# Fitting a helical minibinder to a polyketide cyclase/dehydrase

How does a small protein grip an oily, uneven surface with charges among the grease? This site on a polyketide cyclase/dehydrase posed that problem. Leucines, valines, a methionine and a tyrosine were spread over loops, a helix and a strand, alongside two arginines. Nonpolar groups gain from being buried, while charges need water or a polar partner.

Target sequence: MKEILTDVEIDAPPTRVWTVLTDFEAYDEWNPFLRIVGKPNVGSRPQVRLTPPSGRGMAFRPEVTVAEPNREFRWVGHLYLSGLFDGEHRFVLEPLDDGARTRFVHGETFSGVLAGPLLRVSGDDTRAGFEAMNEALKRRAEESVGSSRTPRPSTAE

The starting minibinder, 64 residues long, met the site mainly through its second and third helices: SAEKERIRARLKRLVEDSGNKLLQKAFDFVMYHFGPLFNASFMQEIYNGLEIIVKRKAARKAAQ

Computed backbone of the complex, before any changes:
């Protein structure tokens, strides 16, 4: 069994991180790694396209198995036949500093007869994709809502 | 390499002889996306993995 596990600390509460993570329609604005089209509900099968930094993108339709608001989002998928190359992708939000900040854990467990060889070829690139997404999510979640800011005249003199 | 190409040919025949359309799609996907990255050793590992799936399905069919 093989696993990729990454994390990042985000200076935003889990509710903010969750909102960004589950707004799939906005992914083209910030997410260098994933595109998701579909519903986030347990049992749904959204279309997911993964594009690691130096690799070619892959598309699949995993099944959402966990969707706990502000806590965890998971899906499971397989390459055409289960048992060949199977994955459980996980996003976990852990509150820090009494909920003022979030530890975002981004991981996947791989199994199947091809997991070893495919991960030896592509595992580093896949980890880099996870890390790129983690940093982009951090930046997006730490922005003010509406990210565009016009300085206001203020009495701060 | 000649060794990589020989293993690829054996792998292609294994998949074709199985008659499994989903296995054929998986093989095509793997070779298209990862094939250029494989050396002969990795190609042999892919062959070994797919052979397990083919034998598993053949064993189930024989037990019907």
């Amino acid at each position: 069994m093989k696993e990729i596990l990454t994390d990042v600390e985000i200076d935003a509460p889990p509710t903010r991180v969750w909102t960004v993570l589950t707004d799939f329609e906005a992914y083209d604005e910030w997410n260098p790694f994933l595109r998701i089209v579909g519903k986030p509900n347990v049992g749904s099968r959204p279309q997911v396209r993964l594009t690691p930094p130096s690799g070619r993108g892959m598309a699949f339709r995993p099944e959402v198995t966990v969707a706990e608001p502000n806590r965890e989002f998971r899906w499971v998928g397989h390459l055409y036949l289960s048992g060949l190359f199977d994955g459980e992708h996980r996003f976990v939000l852990e509150p820090l500093d009494d909920g003022a900040r979030t530890r975002f854990v981004h991981g996947e467990t791989f199994s199947g007869v091809l997991a070893g060889p495919l991960l030896r070829v592509s595992g580093d690139d896949t980890r880099a994709g996870f890390e790129a997404m983690n940093e982009a999510l951090k930046r997006r979640a730490e922005e003010s809502v509406g990210s565009s800011r016009t300085p206001r005249p203020s009495t701060a003199e | 390499s000649a060794e990589k190409e020989r293993i690829r040919a054996r792998l292609k025949r294994l998949v074709e002889d199985s008659g499994n359309k989903l296995l054929q799609k998986a093989f095509d996907f793997v070779m298209y996306h990862f094939g250029p990255l494989f050396n002969a050793s990795f190609m042999q590992e892919i062959y070994n993995g797919l052979e397990i799936i083919v034998k598993r399905k053949a064993a189930r069919k024989a037990a019907q």

All structures and binding effects described here were computed by a prediction model, not measured in a laboratory. Each round compared a variant with the reference, the best design up to that point.

## Round 1: valine in place of Ile52

The binder's Ile52, on helix 3, only grazed the target's Val113. Should valine replace it, the prediction ran, recognition would continue essentially unaltered. Val52 made no steady target contact, suggesting that the trimmed carbon had contributed little. The edit was not kept.

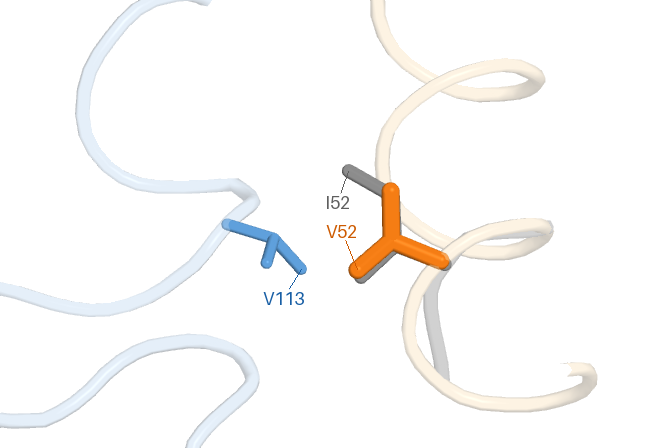
Valine (new, orange) in place of Ile52 (old, gray), with the target's Val113 (blue). Only one of the repeated predictions is pictured each time, with dashes for its possible hydrogen bonds; the description keeps to bonds found in a majority of the models.

## Round 2: arginine in place of Phe29

On binder helix 2, Phe29 lay against the target's Met58, Leu79 and Tyr80. With arginine introduced, what we saw was looser predicted binding. Arg29 touched and hydrogen-bonded to Tyr80 but left the other two, and the binder's Tyr32 lost its hydrogen bond to target Arg56. The new polar bond apparently could not repay the lost nonpolar packing, and phenylalanine stayed.

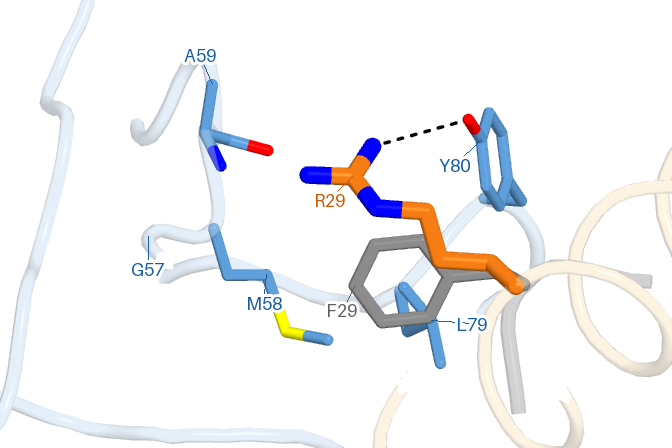
Arginine in place of Phe29, with target Met58, Leu79 and Tyr80.

## Round 3: tyrosine in place of Leu23

The binder's Leu23, on helix 2, met the target's loop residues Leu81 and Leu84. The verdict on tyrosine: predicted binding deteriorated versus the reference. Tyr23 reached only Leu81, perhaps because a rigid, polar-tipped ring fitted poorly beside these leucines. The edit was dropped.

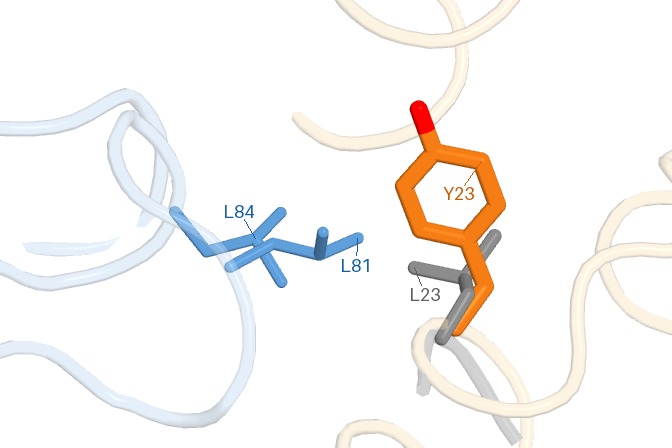
Tyrosine in place of Leu23, with target Leu81 and Leu84.

## Round 4: valine in place of Lys25

Lys25, also on binder helix 2, rested on the target's Tyr80. In the valine variant, the modelled interaction was weakened, so lysine stayed. Val25 still touched Tyr80. The binder's Lys57 slipped off target Leu81, but that had happened harmlessly in round 1, so the contacts did not explain this result.

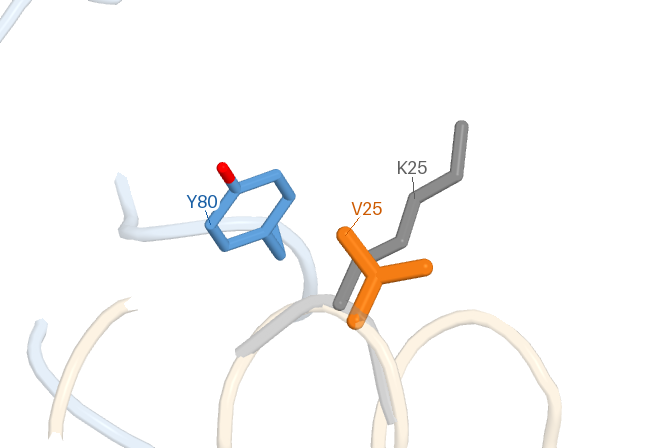
Valine in place of Lys25, with target Tyr80.

## Round 5: isoleucine in place of Phe34

From binder helix 2, Phe34 covered Leu118, Val121 and Ser122 on the target's helix. Our model suggested that isoleucine hindered recognition. Ile34 retained only Leu118, although the binder's Ile53 gained target Gly83. A shorter side chain branching near the backbone probably spanned this patch less well. The reference stood.

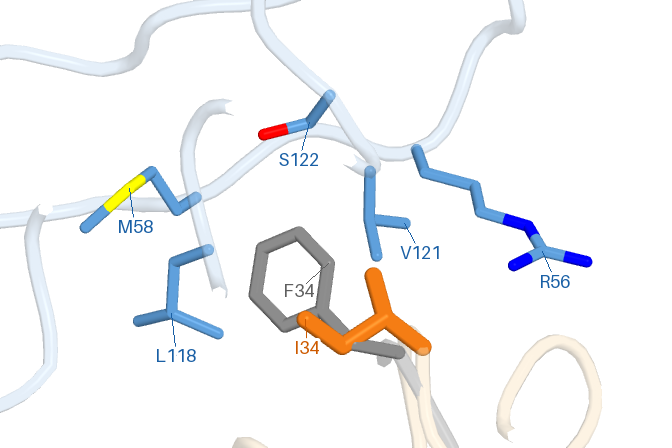
Isoleucine in place of Phe34, with target Leu118, Val121 and Ser122.

## Round 6: phenylalanine in place of Gly49

Gly49, on binder helix 3, just brushed the target's Val113. Should phenylalanine go there, recognition was predicted to deteriorate sharply. The model could not place this variant reliably, leaving its contacts unknown. Glycine has no side chain, and there may have been no room for a ring. The edit was discarded.

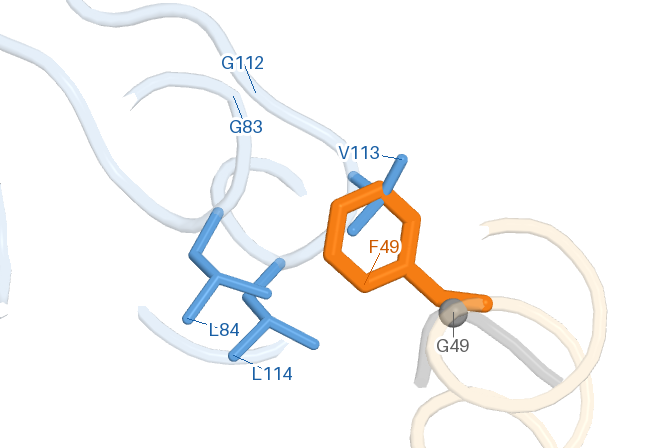
Phenylalanine in place of Gly49, laid onto the earlier design's pose, with target Leu84, Val113 and Leu114.

## Round 7: aspartate in place of Phe29, phenylalanine in place of Leu37, tryptophan in place of Ile52

The binder's Phe29 touched target Met58, Leu79 and Tyr80, its Leu37 met target Val121, and its Ile52 skimmed target Val113. When all three were replaced, we saw looser computed binding, and none of the edits was kept.

Asp29 held only Tyr80, with a hydrogen bond, while Phe37 stayed on Val121 and Trp52 found no lasting partner. The binder's Leu50 and Lys57 also lost their contacts. Charge at position 29 was a plausible cause, echoing round 2, but was not isolated here.

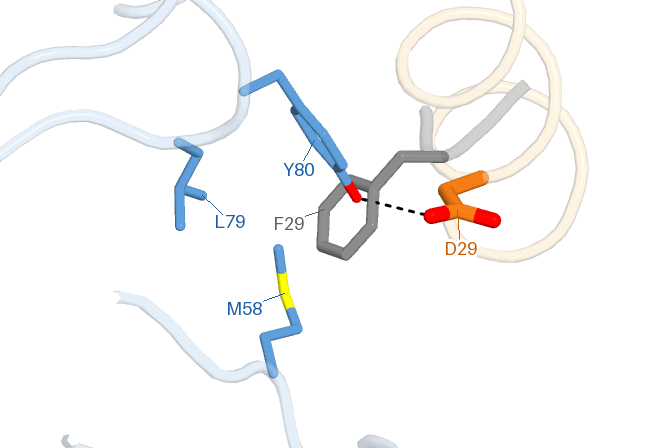
Aspartate in place of Phe29, with target Met58, Leu79 and Tyr80.

## Round 8: serine in place of Val30

Val30, on binder helix 2, sat against the target's Leu118. The result for serine: predicted binding fell far below the reference. No trustworthy bound arrangement emerged, so contacts offered no explanation. A small polar group may have been costly at a spot that called for nonpolar cover. Valine stayed.

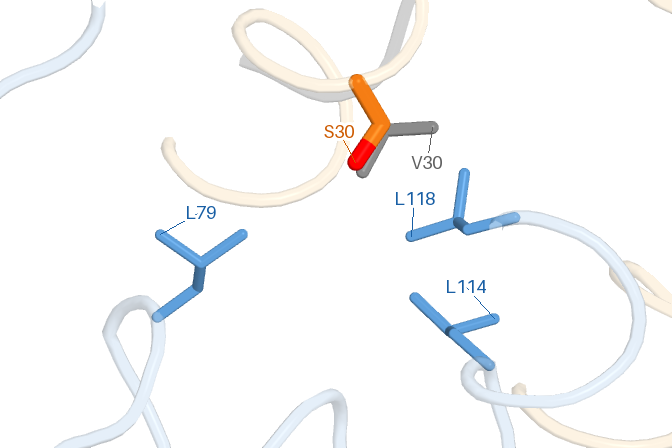
Serine in place of Val30, with target Leu79, Leu114 and Leu118.

## Round 9: glutamate in place of His33

His33, on binder helix 2, leaned on the target's strand residue Arg56. In the glutamate variant, the predicted interaction was preserved. Glu33 kept that contact and added a salt bridge, whose benefit may have been offset by the cost of pulling water from both charges. The reference was unchanged.

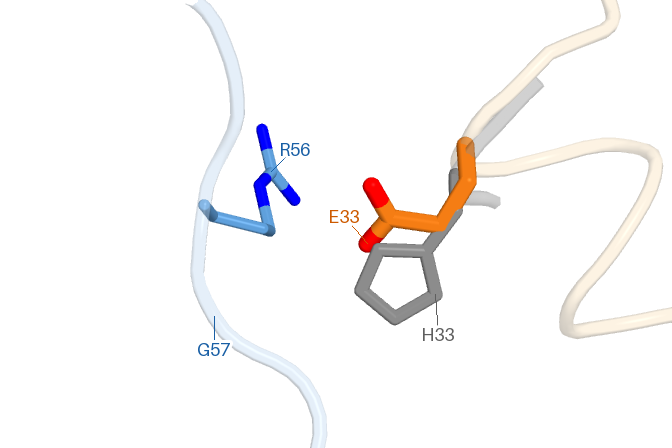
Glutamate in place of His33, with target Arg56 and Gly57.

## Round 10: phenylalanine in place of Leu50

Leu50, on binder helix 3, touched the target's Leu114. Our model suggested that phenylalanine greatly enhanced recognition, and this variant became the reference. Phe50 reached both Leu84 and Leu114 of the target, probably filling nonpolar space between loop and helix. Elsewhere, the binder's Leu22 gained target Tyr80, and its His33 gained target Met58.

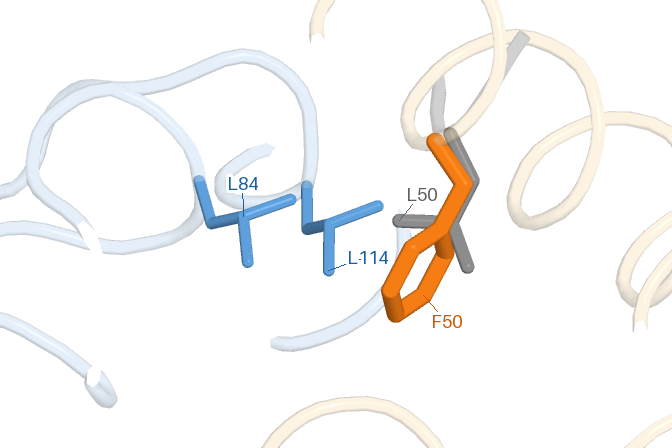
Phenylalanine in place of Leu50, with target Leu84 and Leu114.

## Round 11: valine in place of Leu22 and of Leu37, leucine in place of Ile52

The binder's Leu22 now touched target Tyr80 and Leu81, its Leu37 target Val121, and its Ile52 target Val113. Should all three edits be made, recognition was expected to deteriorate, so they were set aside.

Val22 and Leu52 kept their partners, but Val37 hardly reached Val121. The binder's Ala26 and Ile53 lost target Leu79 and Leu84, respectively. Shorter side chains may have loosened the fit, though no single edit could be blamed.

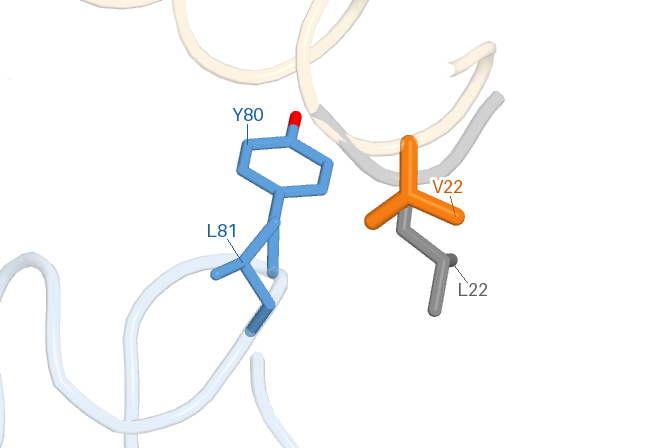
Valine in place of Leu22, with target Tyr80 and Leu81.

## Round 12: isoleucine in place of Leu23, valine in place of Ile46, glutamate in place of Lys57

The binder's Leu23 and Lys57 both met target Leu81, while its Ile46, on helix 3, lay against target Leu114, Pro117 and Leu118. With these edits introduced, we saw tighter predicted binding, and all three were carried forward.

Ile23 and Glu57 still touched Leu81, and Val46 gave up only Leu118. The binder's own Arg56 gained a hydrogen bond to the backbone of target Ser82. That bond may have helped, but the edits' contributions could not be separated.

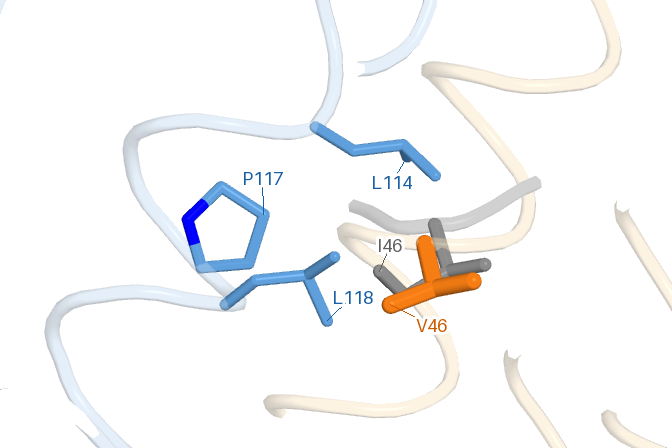
Valine in place of Ile46, with target Leu114, Pro117 and Leu118.

## Round 13: tyrosine in place of His33

The binder's His33 now contacted target Arg56 and Met58. The verdict on tyrosine: computed binding held steady versus the reference. Tyr33 added target Gly57, but extra contact along this strand seemed to be worth little. Histidine stayed.

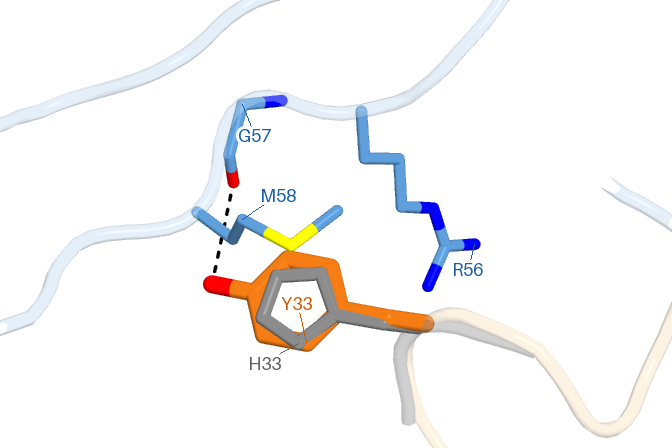
Tyrosine in place of His33, with target Arg56, Gly57 and Met58.

## Round 14: leucine in place of Phe29

The binder's Phe29 still nestled against target Met58, Leu79 and Tyr80. In the leucine variant, the modelled interaction was preserved. Unlike arginine and aspartate, Leu29 kept all three partners, suggesting that nonpolar bulk mattered more than aromaticity. The reference stood.

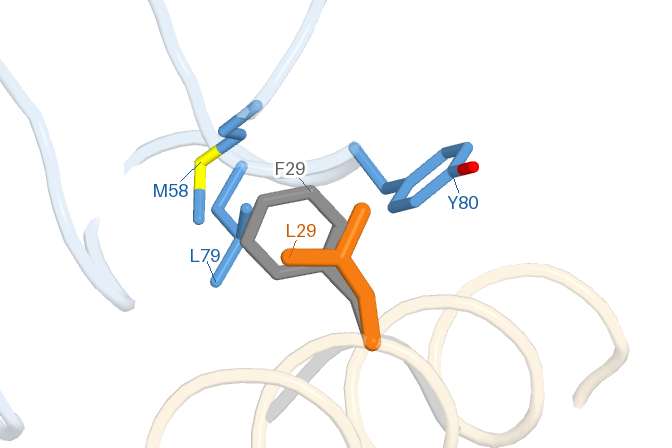
Leucine in place of Phe29, with target Met58, Leu79 and Tyr80.

## Round 15: proline in place of Ala26, leucine in place of Phe34 and of Phe42

The binder's Ala26 touched target Leu79 and Tyr80; its Phe34, target Met58, Leu118 and Ser122; and its Phe42, target Val121. Our model suggested that the combination did not appreciably affect recognition, and it was not adopted.

On the target, Pro26 added Leu84, Leu34 met Leu118 and Val121, and Leu42 moved to Pro117. The binder's Ile23 and Phe29 lost target Leu81 and Tyr80, respectively. Gains and losses may have cancelled, so proline, which often strains helices, was not shown to be harmless alone.

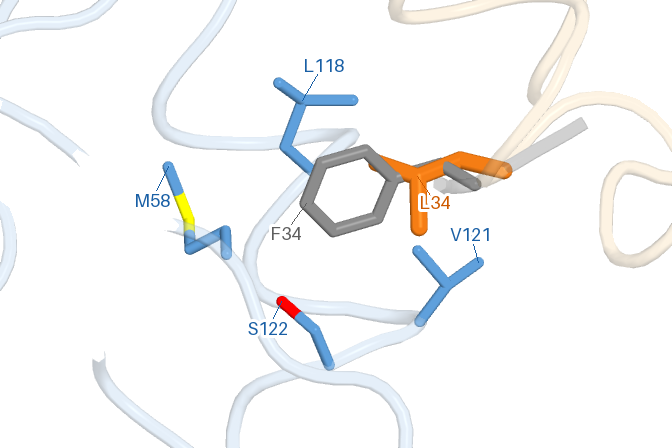
Leucine in place of Phe34, with target Met58, Leu118, Val121 and Ser122.

## Round 16: valine in place of Phe42

Phe42, early in binder helix 3, rested on the target's Val121. Should valine replace it, the model indicated, recognition would improve, and the edit was kept. Val42 touched the same residue, so the contacts did not explain the gain. A compact side chain may simply have fitted more easily.

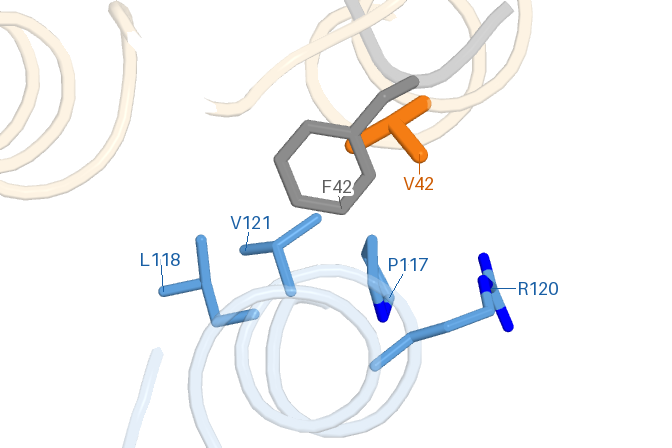
Valine in place of Phe42, with target Pro117, Arg120 and Val121.

## What this target wanted from a binder

The best design carried isoleucine in place of Leu23, valine in place of Phe42 and of Ile46, phenylalanine in place of Leu50 and glutamate in place of Lys57. Its predicted binding was far better than the start's, with a confidently modelled interface.

Final sequence: SAEKERIRARLKRLVEDSGNKLIQKAFDFVMYHFGPLFNASVMQEVYNGFEIIVKREAARKAAQ

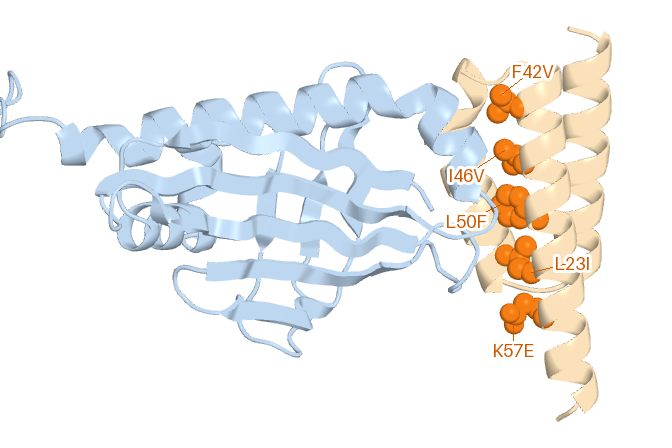
The final complex, with the target pale blue, the binder pale orange and side chains that differ from the start as orange spheres.

The predictions favored a broad nonpolar face with each side chain sized to its spot. The clearest preferences were phenylalanine at binder position 50, spanning target Leu84 and Leu114, and valine over serine at 30, against target Leu118. Position 29 took phenylalanine or leucine against target Met58, Leu79 and Tyr80. Along the target's helix, phenylalanine outdid isoleucine at binder position 34, while valine outdid phenylalanine at 42.

Polar contacts completed the modelled interface: binder Tyr32 with target Arg56, binder Glu45 with target Arg120, and binder Arg56 with the backbone of target Ser82, though none was tested directly. Binder positions 33 and 52 tolerated the single edits tried.

The predictions argued against bulk at binder position 49 and serine at 30 above all, and also against charge at 29, tyrosine at 23 and valine at 25. They favored covering the target's oily patches over trading that cover for a hydrogen bond.